Side-chain changes in a minibinder against a Pediococcus SGNH esterase

Target, a Pediococcus SGNH hydrolase-type esterase domain-containing protein: MAQTEYIETSANGIFSGVYFMGRWVKKTVANQTTMYTTNLGAAFLLMTKHTSCLKLKFMDTTPIARFQPEIAIFIDDRPELRFKVNEVPSELQLQSDRPHLIRFVFAGNSDSDEVWQHQQGLAITDISPKDTGQLTAVKPAGRTIAFIGDSITAGCWVLGRVPSAGYAAESNYAAQTAQQLNAVDIRIAYSAAGLLRYGTGGVPAAPRFVKYVDFETKAPQLQPDLLVVNLGTNDRKLPSVLFETQFFSFIKELKQLFPKASLNVIIPFNQSFAQELRHLAKQDAQIHLIETQDWPITFTDGAHPDLNGSKIIAQHLTTALKHYYGTDYFKNQLHRGLF

Starting binder, 94 residues: MMTLRELYEEVKSFYDEFRDDMDDDTRRGFNYLMRDIEQAIAEGEEDVELSDLVFLLQQAEDLAKKMDDDQRRQLRRMAREFAGSNPLLALYYR

A model of the two together, with the target as the first chain:
């Protein structure tokens, strides 16, 4: 698997030397200033210097939950570390003071986490080096891709049908596609949600959840290069005309919210509304439709791709995107336009 | 024909009558529903998204499931009357 290239960037949150990837907001929770998200796949990235220890502090937004939310931690090329958020070490040992590249990903949660109306998202109150160490913000060097979808895009059941632990937002199809393309991954997805169907955790349908990260908190204004929309699976009871009308309206709204982004639409893997989506793409040349019918996807439960299924999707999706935009389009920004 | 304002008033009247019999989670749910109806009113009935109207009805149904038989029928009646007032919403709830 090709390794993602990273570049230095400016910190974009409340912590020095940290890059927040995805939909993060500054938010006060229980009288503490936090960086906060409700999206699985949201991440933060940094490079350490002159410290063998990183201090971390998360706020417990789910103190009585049976299935605690989970975070994945990647230090250099080491095997993935994965913790329940309430069990993350307050002092993460790096085992050397040489520079370390560290990536943290909101990996899993439970359908019973009330992320929207009860604000049970991921909140972090401290990221700092120990001693006289320093942090440098880093990000993937390539394009910015927003993945808009449901449970499949969020990372549900990739590792098995276990709440929190069975989710893998860090290695589902969206994560793997972004990694193959050196892309900044903006994950905008919630379990069970659709174009009209509301999601678990009290999350409204996509027209609202693309604008907000909880019931009162507006989403950050981000400028993706590409949108990849995978919605329809959870709306499959709608009449065709209603789905088409609402999808057309949603596309218009996305063009207003993200006027510089190129639009890509995935036909849901169970082929929900395939004919309706083909019809819409014929009427709007700005829609790059991505056919999925022949993809040999494997599933945990017949609906949610497993880890191997996620790899298959990412390989085909990367190919489809390169077909529409050309391979040179996805070269990292250090190589684009050099000559 | 039921407007968003009329829906709000009916939900509020129901809440005020029965709130002492509700647990805290149910009271919170009604307050969220009433807040979301007020937001839809503020956006304007012609400008509100169909998905937001569907979400109001889903919130009402989730609350109805927590009520006794008579109360559940009242909430479901309110929801059906409101859904019938919007052609696209009526199609969704056919």
């Amino acid at each position: 698997m090709a390794q993602t290239e990273y570049i230095e960037t400016s910190a974009n949150g409340i912590f020095s030397g940290v890059y927040f990837m995805g939909r993060w907001v500054k938010k006060t929770v229980a009288n503490q200033t936090t960086m906060y998200t409700t999206n699985l796949g949201a991440a933060f990235l940094l490079m350490t210097k002159h410290t063998s220890c990183l201090k971390l502090k998360f706020m417990d937004t789910t103190p009585i939950a049976r299935f605690q939310p989970e975070i994945a931690i990647f230090i250099d090329d080491r095997p993935e570390l994965r913790f329940k958020v309430n069990e993350v070490p307050s002092e993460l040992q790096l085992q050397s003071d040489r520079p370390h590249l560290i990536r943290f990903v909101f990996a899993g949660n439970s359908d019973s986490d009330e992320v929207w109306q009860h604000q049970q998202g991921l909140a972090i109150t401290d990221i700092s080096p120990k001693d006289t160490g320093q942090l440098t913000a880093v990000k993937p060097a390539g394009r910015t891709i927003a993945f808009i979808g449901d449970s499949i895009t969020a990372g549900c059941w990739v590792l098995g049908r276990v709440p929190s632990a069975g989710y893998a937002a860090e290695s589902n199809y969206a994560a793997q596609t972004a990694q193959q393309l050196n892309a900044v991954d903006i994950r905008i997805a919630y379990s069970a949600a659709g174009l009209l169907r509301y999601g678990t955790g009290g999350v409204p349908a996509a027209p609202r959840f693309v604008k907000y990260v909880d019931f009162e908190t507006k989403a950050p204004q981000l400028q993706p290069d590409l949108l990849v929309v995978n919605l329809g699976t959870n709306d499959r009871k709608l009449p065709s005309v209603l789905f088409e009308t609402q999808f057309f309206s949603f596309i218009k709204e996305l063009k207003q919210l993200f006027p510089k982004a190129s639009l890509n639409v995935i036909i849901p893997f169970n082929q929900s509304f395939a004919q309706e989506l083909r019809h819409l793409a014929k009427q709007d040349a700005q829609i790059h439709l991505i056919e999925t019918q022949d993809w040999p996807i494997t599933f945990t439960d017949g609906a949610h791709p497993d880890l191997n299924g996620s790899k298959i999707i990412a390989q085909h999706l990367t190919t489809a995107l390169k077909h529409y935009y050309g391979t040179d389009y996805f070269k990292n920004q250090l190589h684009r336009g050099l000559f | 024909m039921m407007t968003l304002r009329e829906l709000y008033e009916e939900v509020k009247s129901f809440y005020d009558e029965f709130r002492d019999d509700m647990d805290d989670d149910t009271r919170r749910g009604f307050n969220y529903l009433m807040r979301d109806i007020e937001q839809a009113i503020a956006e304007g009935e012609e400008d509100v998204e169909l998905s937001d109207l569907v979400f109001l009805l889903q919130q009402a149904e989730d609350l109805a499931k927590k009520m006794d038989d008579d109360q559940r029928r009242q909430l479901r009646r309110m929801a059906r009357e409101f859904a019938g007032s919007n052609p696209l919403l009526a199609l969704y709830y056919r």

The site spans target loops bearing Gln117, Leu196, Tyr198 and Phe215, and helices bearing Arg208, Leu242 and Gln246. The binder meets it mainly with helices 2, 3 and 5. All structures and binding outcomes here are computed, not measured. Each mutant is built on the baseline, the best design so far, and compared with it.

1. Tyr32Glu, Val54Ala and Phe55His. Binder Tyr32 packs against target Gln117 and hydrogen-bonds to its backbone, Val54 grazes target Leu196, and Phe55 lies against target Tyr198, Val203 and Pro204. Predicted binding holds steady, and the baseline stays. Glu32 has no lasting contact, Ala54 still grazes Leu196, and His55 keeps only Tyr198. New contacts elsewhere may offset the losses, including a salt bridge from binder Glu49 to target Lys211.

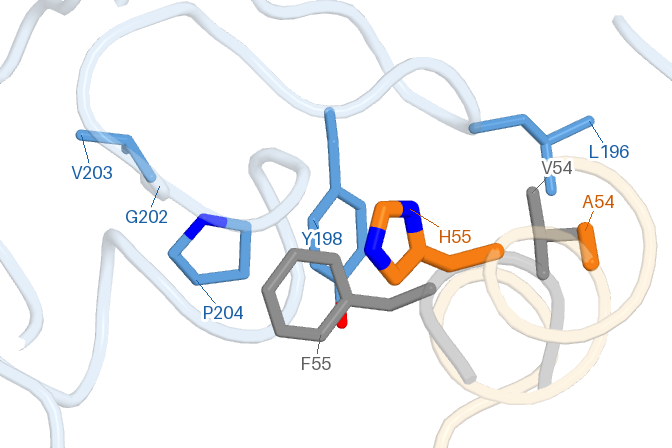
Phe55His and Val54Ala near target Leu196, Tyr198 and Pro204, with old side chains gray, new ones orange and target residues blue. Each close-up shows one of several predicted models, with close polar atoms joined by dashes; the discussion ignores those that don't recur across predictions.

2. Arg35Ile, Asp36Gln and Asp62Tyr. Binder Arg35 rests on target Phe215, Asp36 brushes target Gln117, and Asp62 hydrogen-bonds to target Tyr198. The predicted effect on target engagement is a large reduction, so the baseline stays. The mutant cannot be placed reliably on the target. Losing arginine's reach or aspartate's hydrogen bond could matter, but the changes cannot be separated.

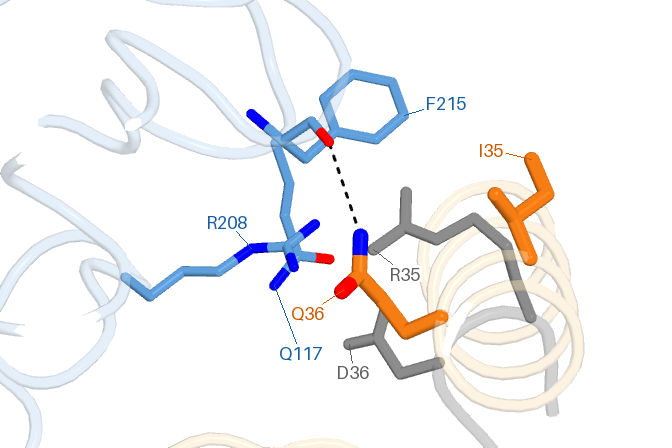
Arg35Ile and Asp36Gln with target Gln117, Arg208 and Phe215.

3. Val54Trp. Binder Val54, on helix 3, makes only glancing contact with target Leu196. This change looks very damaging to predicted binding and is dropped. No convincing complex emerges. Since the smaller alanine is tolerated in mutant 1, the likely problem is too little room for an indole ring.

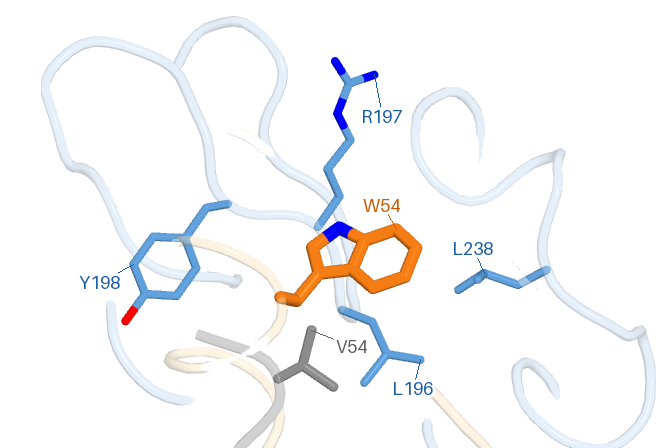
Val54Trp with target Leu196, Arg197, Tyr198 and Leu238.

4. Leu50Asn. Binder Leu50, at the start of helix 3, sits against target Leu196 and Gln246. In this mutant, interaction with the target is expected to be strongly disfavoured, and the baseline stays. Its placement is uncertain. A shorter, polar amide probably cannot replace leucine's hydrophobic packing and is costly to bury beside Leu196.

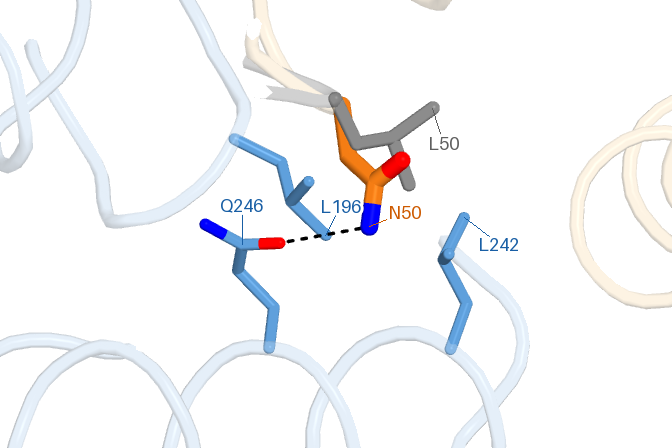
Leu50Asn with target Leu196, Leu242 and Gln246.

5. Asp36Val, Asp47Asn and Gln59Met. Binder Asp36 and Gln59 each brush target Gln117, while loop residue Asp47 has no stable contact. Judged against the baseline, the changes confer improved predicted binding, and all three are carried forward. Val36 now grazes target Phe215, Met59 grazes target Tyr198, and Asn47 stays free. Helix 2 gains contacts: binder Tyr32 hydrogen-bonds to the target Gly202 backbone, Arg35 pairs with target Glu216, and Gln39 packs against Phe215. Nonpolar side chains may suit these aromatic neighbours better, though no single change can be credited.

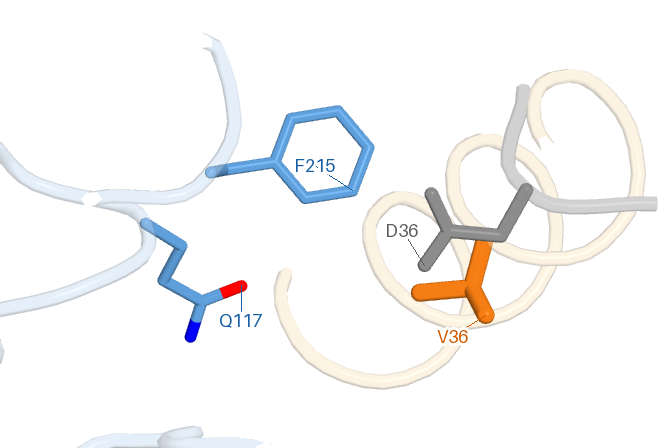
Asp36Val with target Gln117 and Phe215.

6. Tyr32Gln, Gln39Ile and Ser51Thr. Binder Tyr32 touches target Gln117 and Phe215 and bonds to the Gly202 backbone, and Gln39 leans on Phe215. Binder Ser51 nestles against target Leu196, Pro207 and Gln246, hydrogen-bonding to the last through both backbone and side chain. Predicted affinity after these changes is sharply reduced, and none is kept. No dependable binding mode appears. Threonine's extra methyl may crowd the snug position 51, but the other changes could equally be responsible.

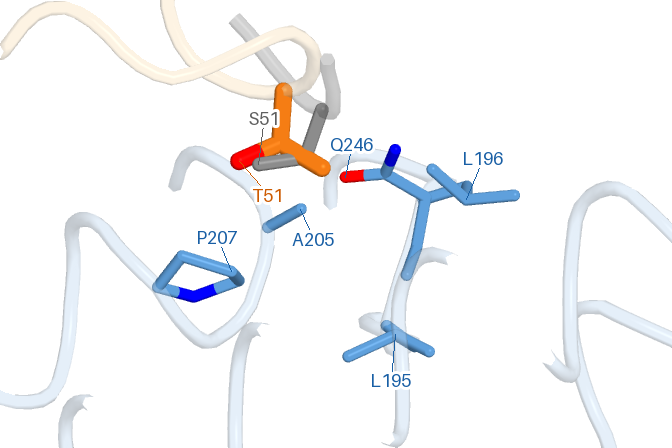
Ser51Thr with target Leu196, Pro207 and Gln246.

7. Tyr32Leu, Glu43Met and Phe55Leu. Binder Tyr32 has the contacts just described, Glu43 forms a salt bridge with target Arg208, and Phe55 covers target Tyr198 and Pro204. Modelled binding deteriorates greatly, and the baseline stays. The mutant finds no well-defined position. Removing two rings and a charge pair together may be too much, although mutant 1 shows that Tyr32 and Phe55 can be replaced in another setting.

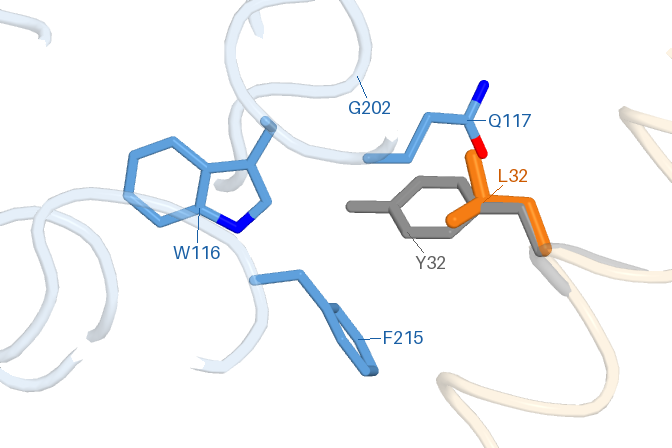
Tyr32Leu, laid onto the baseline's pose, with target Trp116, Gln117, Gly202 and Phe215.

8. Gln39Trp, Asp52Tyr and Leu91Phe. Binder Gln39 touches target Phe215, Asp52 forms a salt bridge with target Arg208, and Leu91 skims target Pro239 and Val241. The expected effect on engagement is a reduction, and the changes are dropped. Trp39 still meets Phe215, Tyr52 lies against Arg208 without a charge pair, and Phe91 has no lasting contact. Binder Glu49 gains salt bridges to target Arg208 and Lys211, but it and the Ser51 backbone lose hydrogen bonds to target Gln246. The added bulk may unseat the start of helix 3.

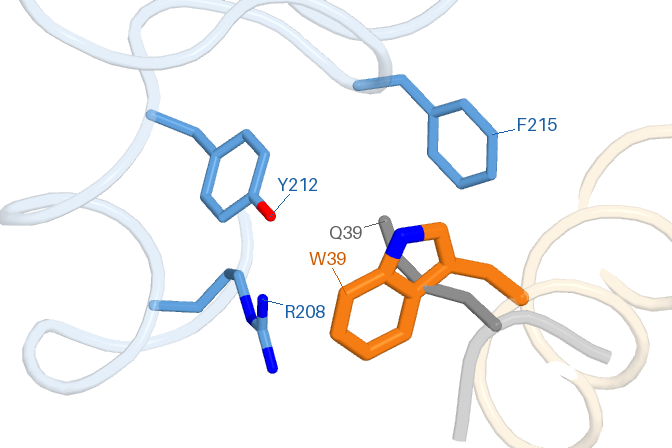
Gln39Trp with target Arg208, Tyr212 and Phe215.

9. Arg35Pro, Glu43Gln and Leu88Met. Binder Arg35 contacts target Phe215 and Glu216, Glu43 pairs with target Arg208, and Leu88 packs against target Leu242 and Thr245. The set appears to hurt predicted binding badly and is not kept. The binder shifts, and none of the new residues holds a contact. Proline probably distorts helix 2, and glutamine cannot form a salt bridge, but their shares are unresolved.

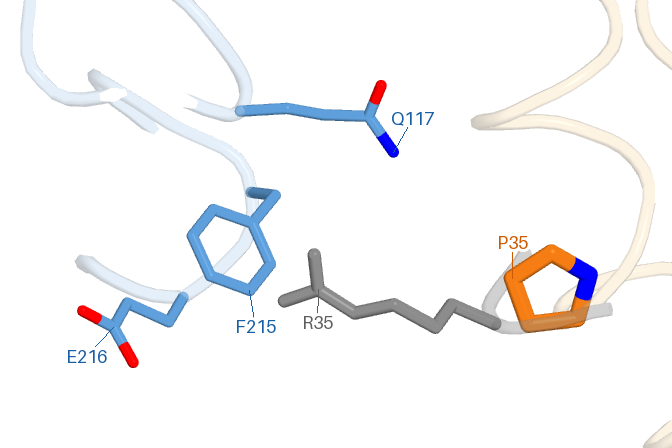
Arg35Pro with target Gln117, Phe215 and Glu216.

10. Ala40Phe. Binder Ala40, on helix 2, has no stable target contact. With this change, interaction is predicted to be favoured, and the mutant becomes the baseline. Phe40 packs against target Arg208, plausibly because an aromatic face suits arginine's flat, charged end. Binder Met59 also settles onto target Tyr198, although the salt bridge from binder Arg35 to target Glu216 is lost.

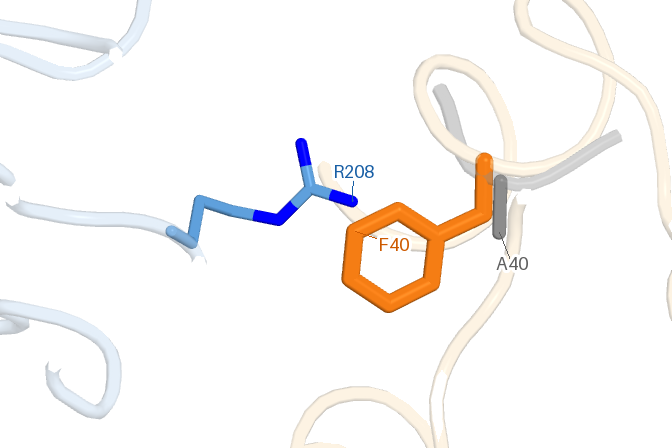
Ala40Phe with target Arg208.

11. Asp52Glu. Binder Asp52, on helix 3, pairs with target Arg208. Judged against the baseline, the change confers diminished predicted binding and is dropped. Glu52 keeps the salt bridge and adds packing against Arg208. However, binder Glu49, Leu50 and Ser51 lose contacts with target Gln246, Thr245 and Leu196, respectively. As with tyrosine in mutant 8, a longer side chain here may displace its neighbours.

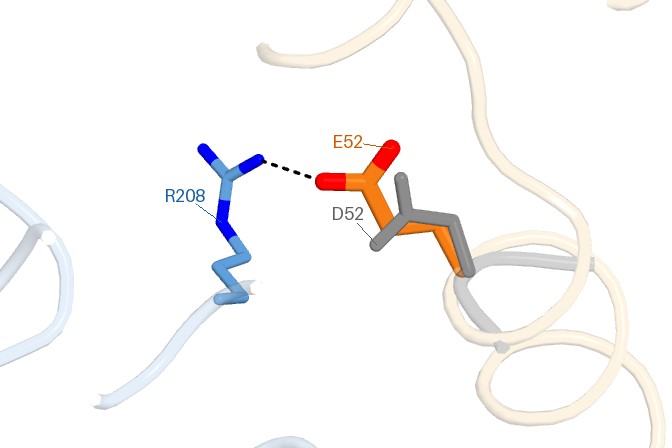
Asp52Glu with target Arg208.

12. Asp25Lys, Glu46Ala and Glu61Asp. None of these binder residues touches the target consistently. Computed affinity after the changes is improved, and all three are carried forward. The new residues make no steady contact either, but binder Arg28 gains a salt bridge to target Glu114. Removing Asp25, a helical turn away, might free Arg28, or the less negative net charge might help. Direct contacts do not explain the gain.

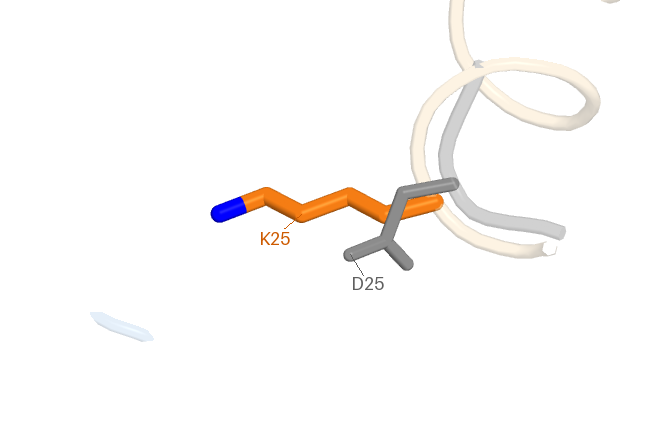
Asp25Lys, with no target residue close enough to be drawn.

13. Phe18Tyr. Binder Phe18, on helix 1, has no lasting contact with the target. Predicted binding holds steady, and the baseline keeps phenylalanine. Tyr18 also stays clear of the target, so its hydroxyl presumably has little to add.

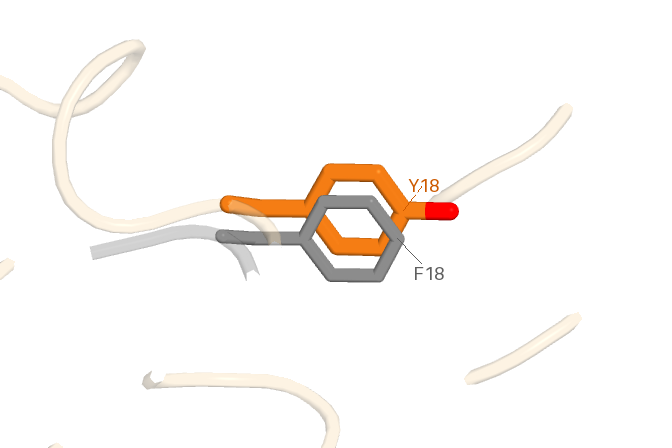
Phe18Tyr, with no target residue near enough to show.

14. Ile41Leu, Glu49Ser and Ser85Thr. Binder Ile41 and Ser85 have no stable contacts. Glu49 pairs with target Lys211 and hydrogen-bonds to target Gln246, while lying near the like-charged target Glu253. The predicted effect on engagement is a reduction, and the baseline stays. None of the new residues holds a contact, and binder Leu50 and Ser51 lose packing, despite gains further along helix 3. Glu49's bonds may outweigh its repulsion from Glu253, though the change is not tested alone.

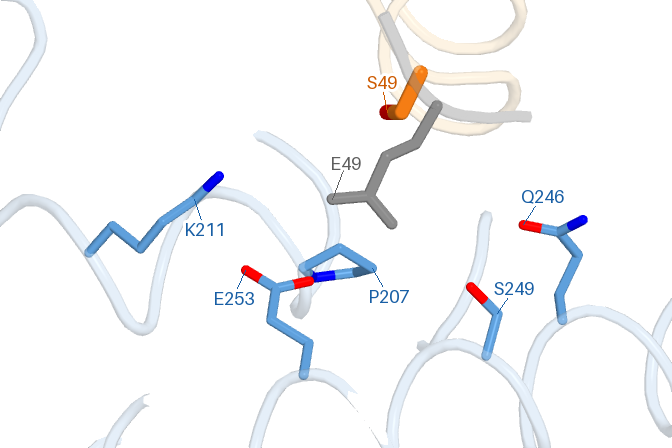
Glu49Ser with target Lys211, Gln246 and Glu253.

The best design is mutant 12, which carries Asp25Lys, Asp36Val, Ala40Phe, Glu46Ala, Asp47Asn, Gln59Met and Glu61Asp. It is predicted to bind far better than the start, with a confidently modelled interface.

Final binder: MMTLRELYEEVKSFYDEFRDDMDDKTRRGFNYLMRVIEQFIAEGEANVELSDLVFLLQMADDLAKKMDDDQRRQLRRMAREFAGSNPLLALYYR

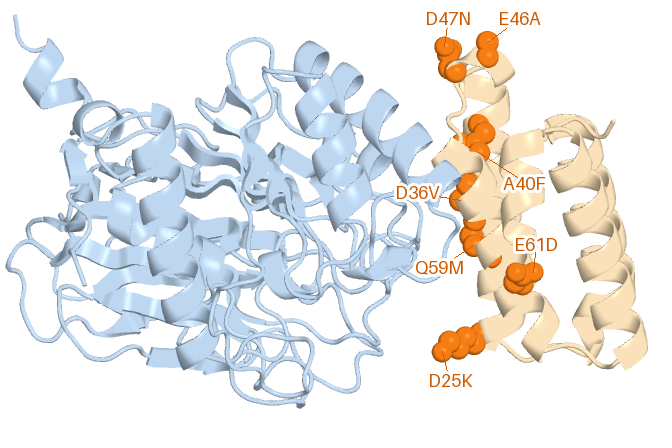
The final complex, with the target pale blue, the binder pale orange and side chains that differ from the start as orange spheres.

Against this target, the predictions favour a close fit at the start of binder helix 3. That means hydrophobic Leu50 against target Leu196 and Leu242, small Ser51 bonded to Gln246, short acidic Asp52 at Arg208, and a small residue at 54. Target Arg208 also takes binder Glu43 and, in the clearest single gain, an aromatic ring at 40.

Around this core, the best model covers target Phe215 with binder Tyr32, Arg35, Val36 and Gln39, and target Tyr198 with binder Phe55, Gln58, Met59 and Asp62. Binder Leu88 and Tyr92 cover target Leu242 and Leu238, while binder Arg28 and Glu49 pair with target Glu114 and Lys211. These roles rest on modelled contacts or grouped changes and are less certain.

The predictions argue against a polar amide at 50, a longer side chain at 52 and a bulky ring at 54. More tentatively, they disfavour proline within helix 2 and removing the acids at 43 and 49.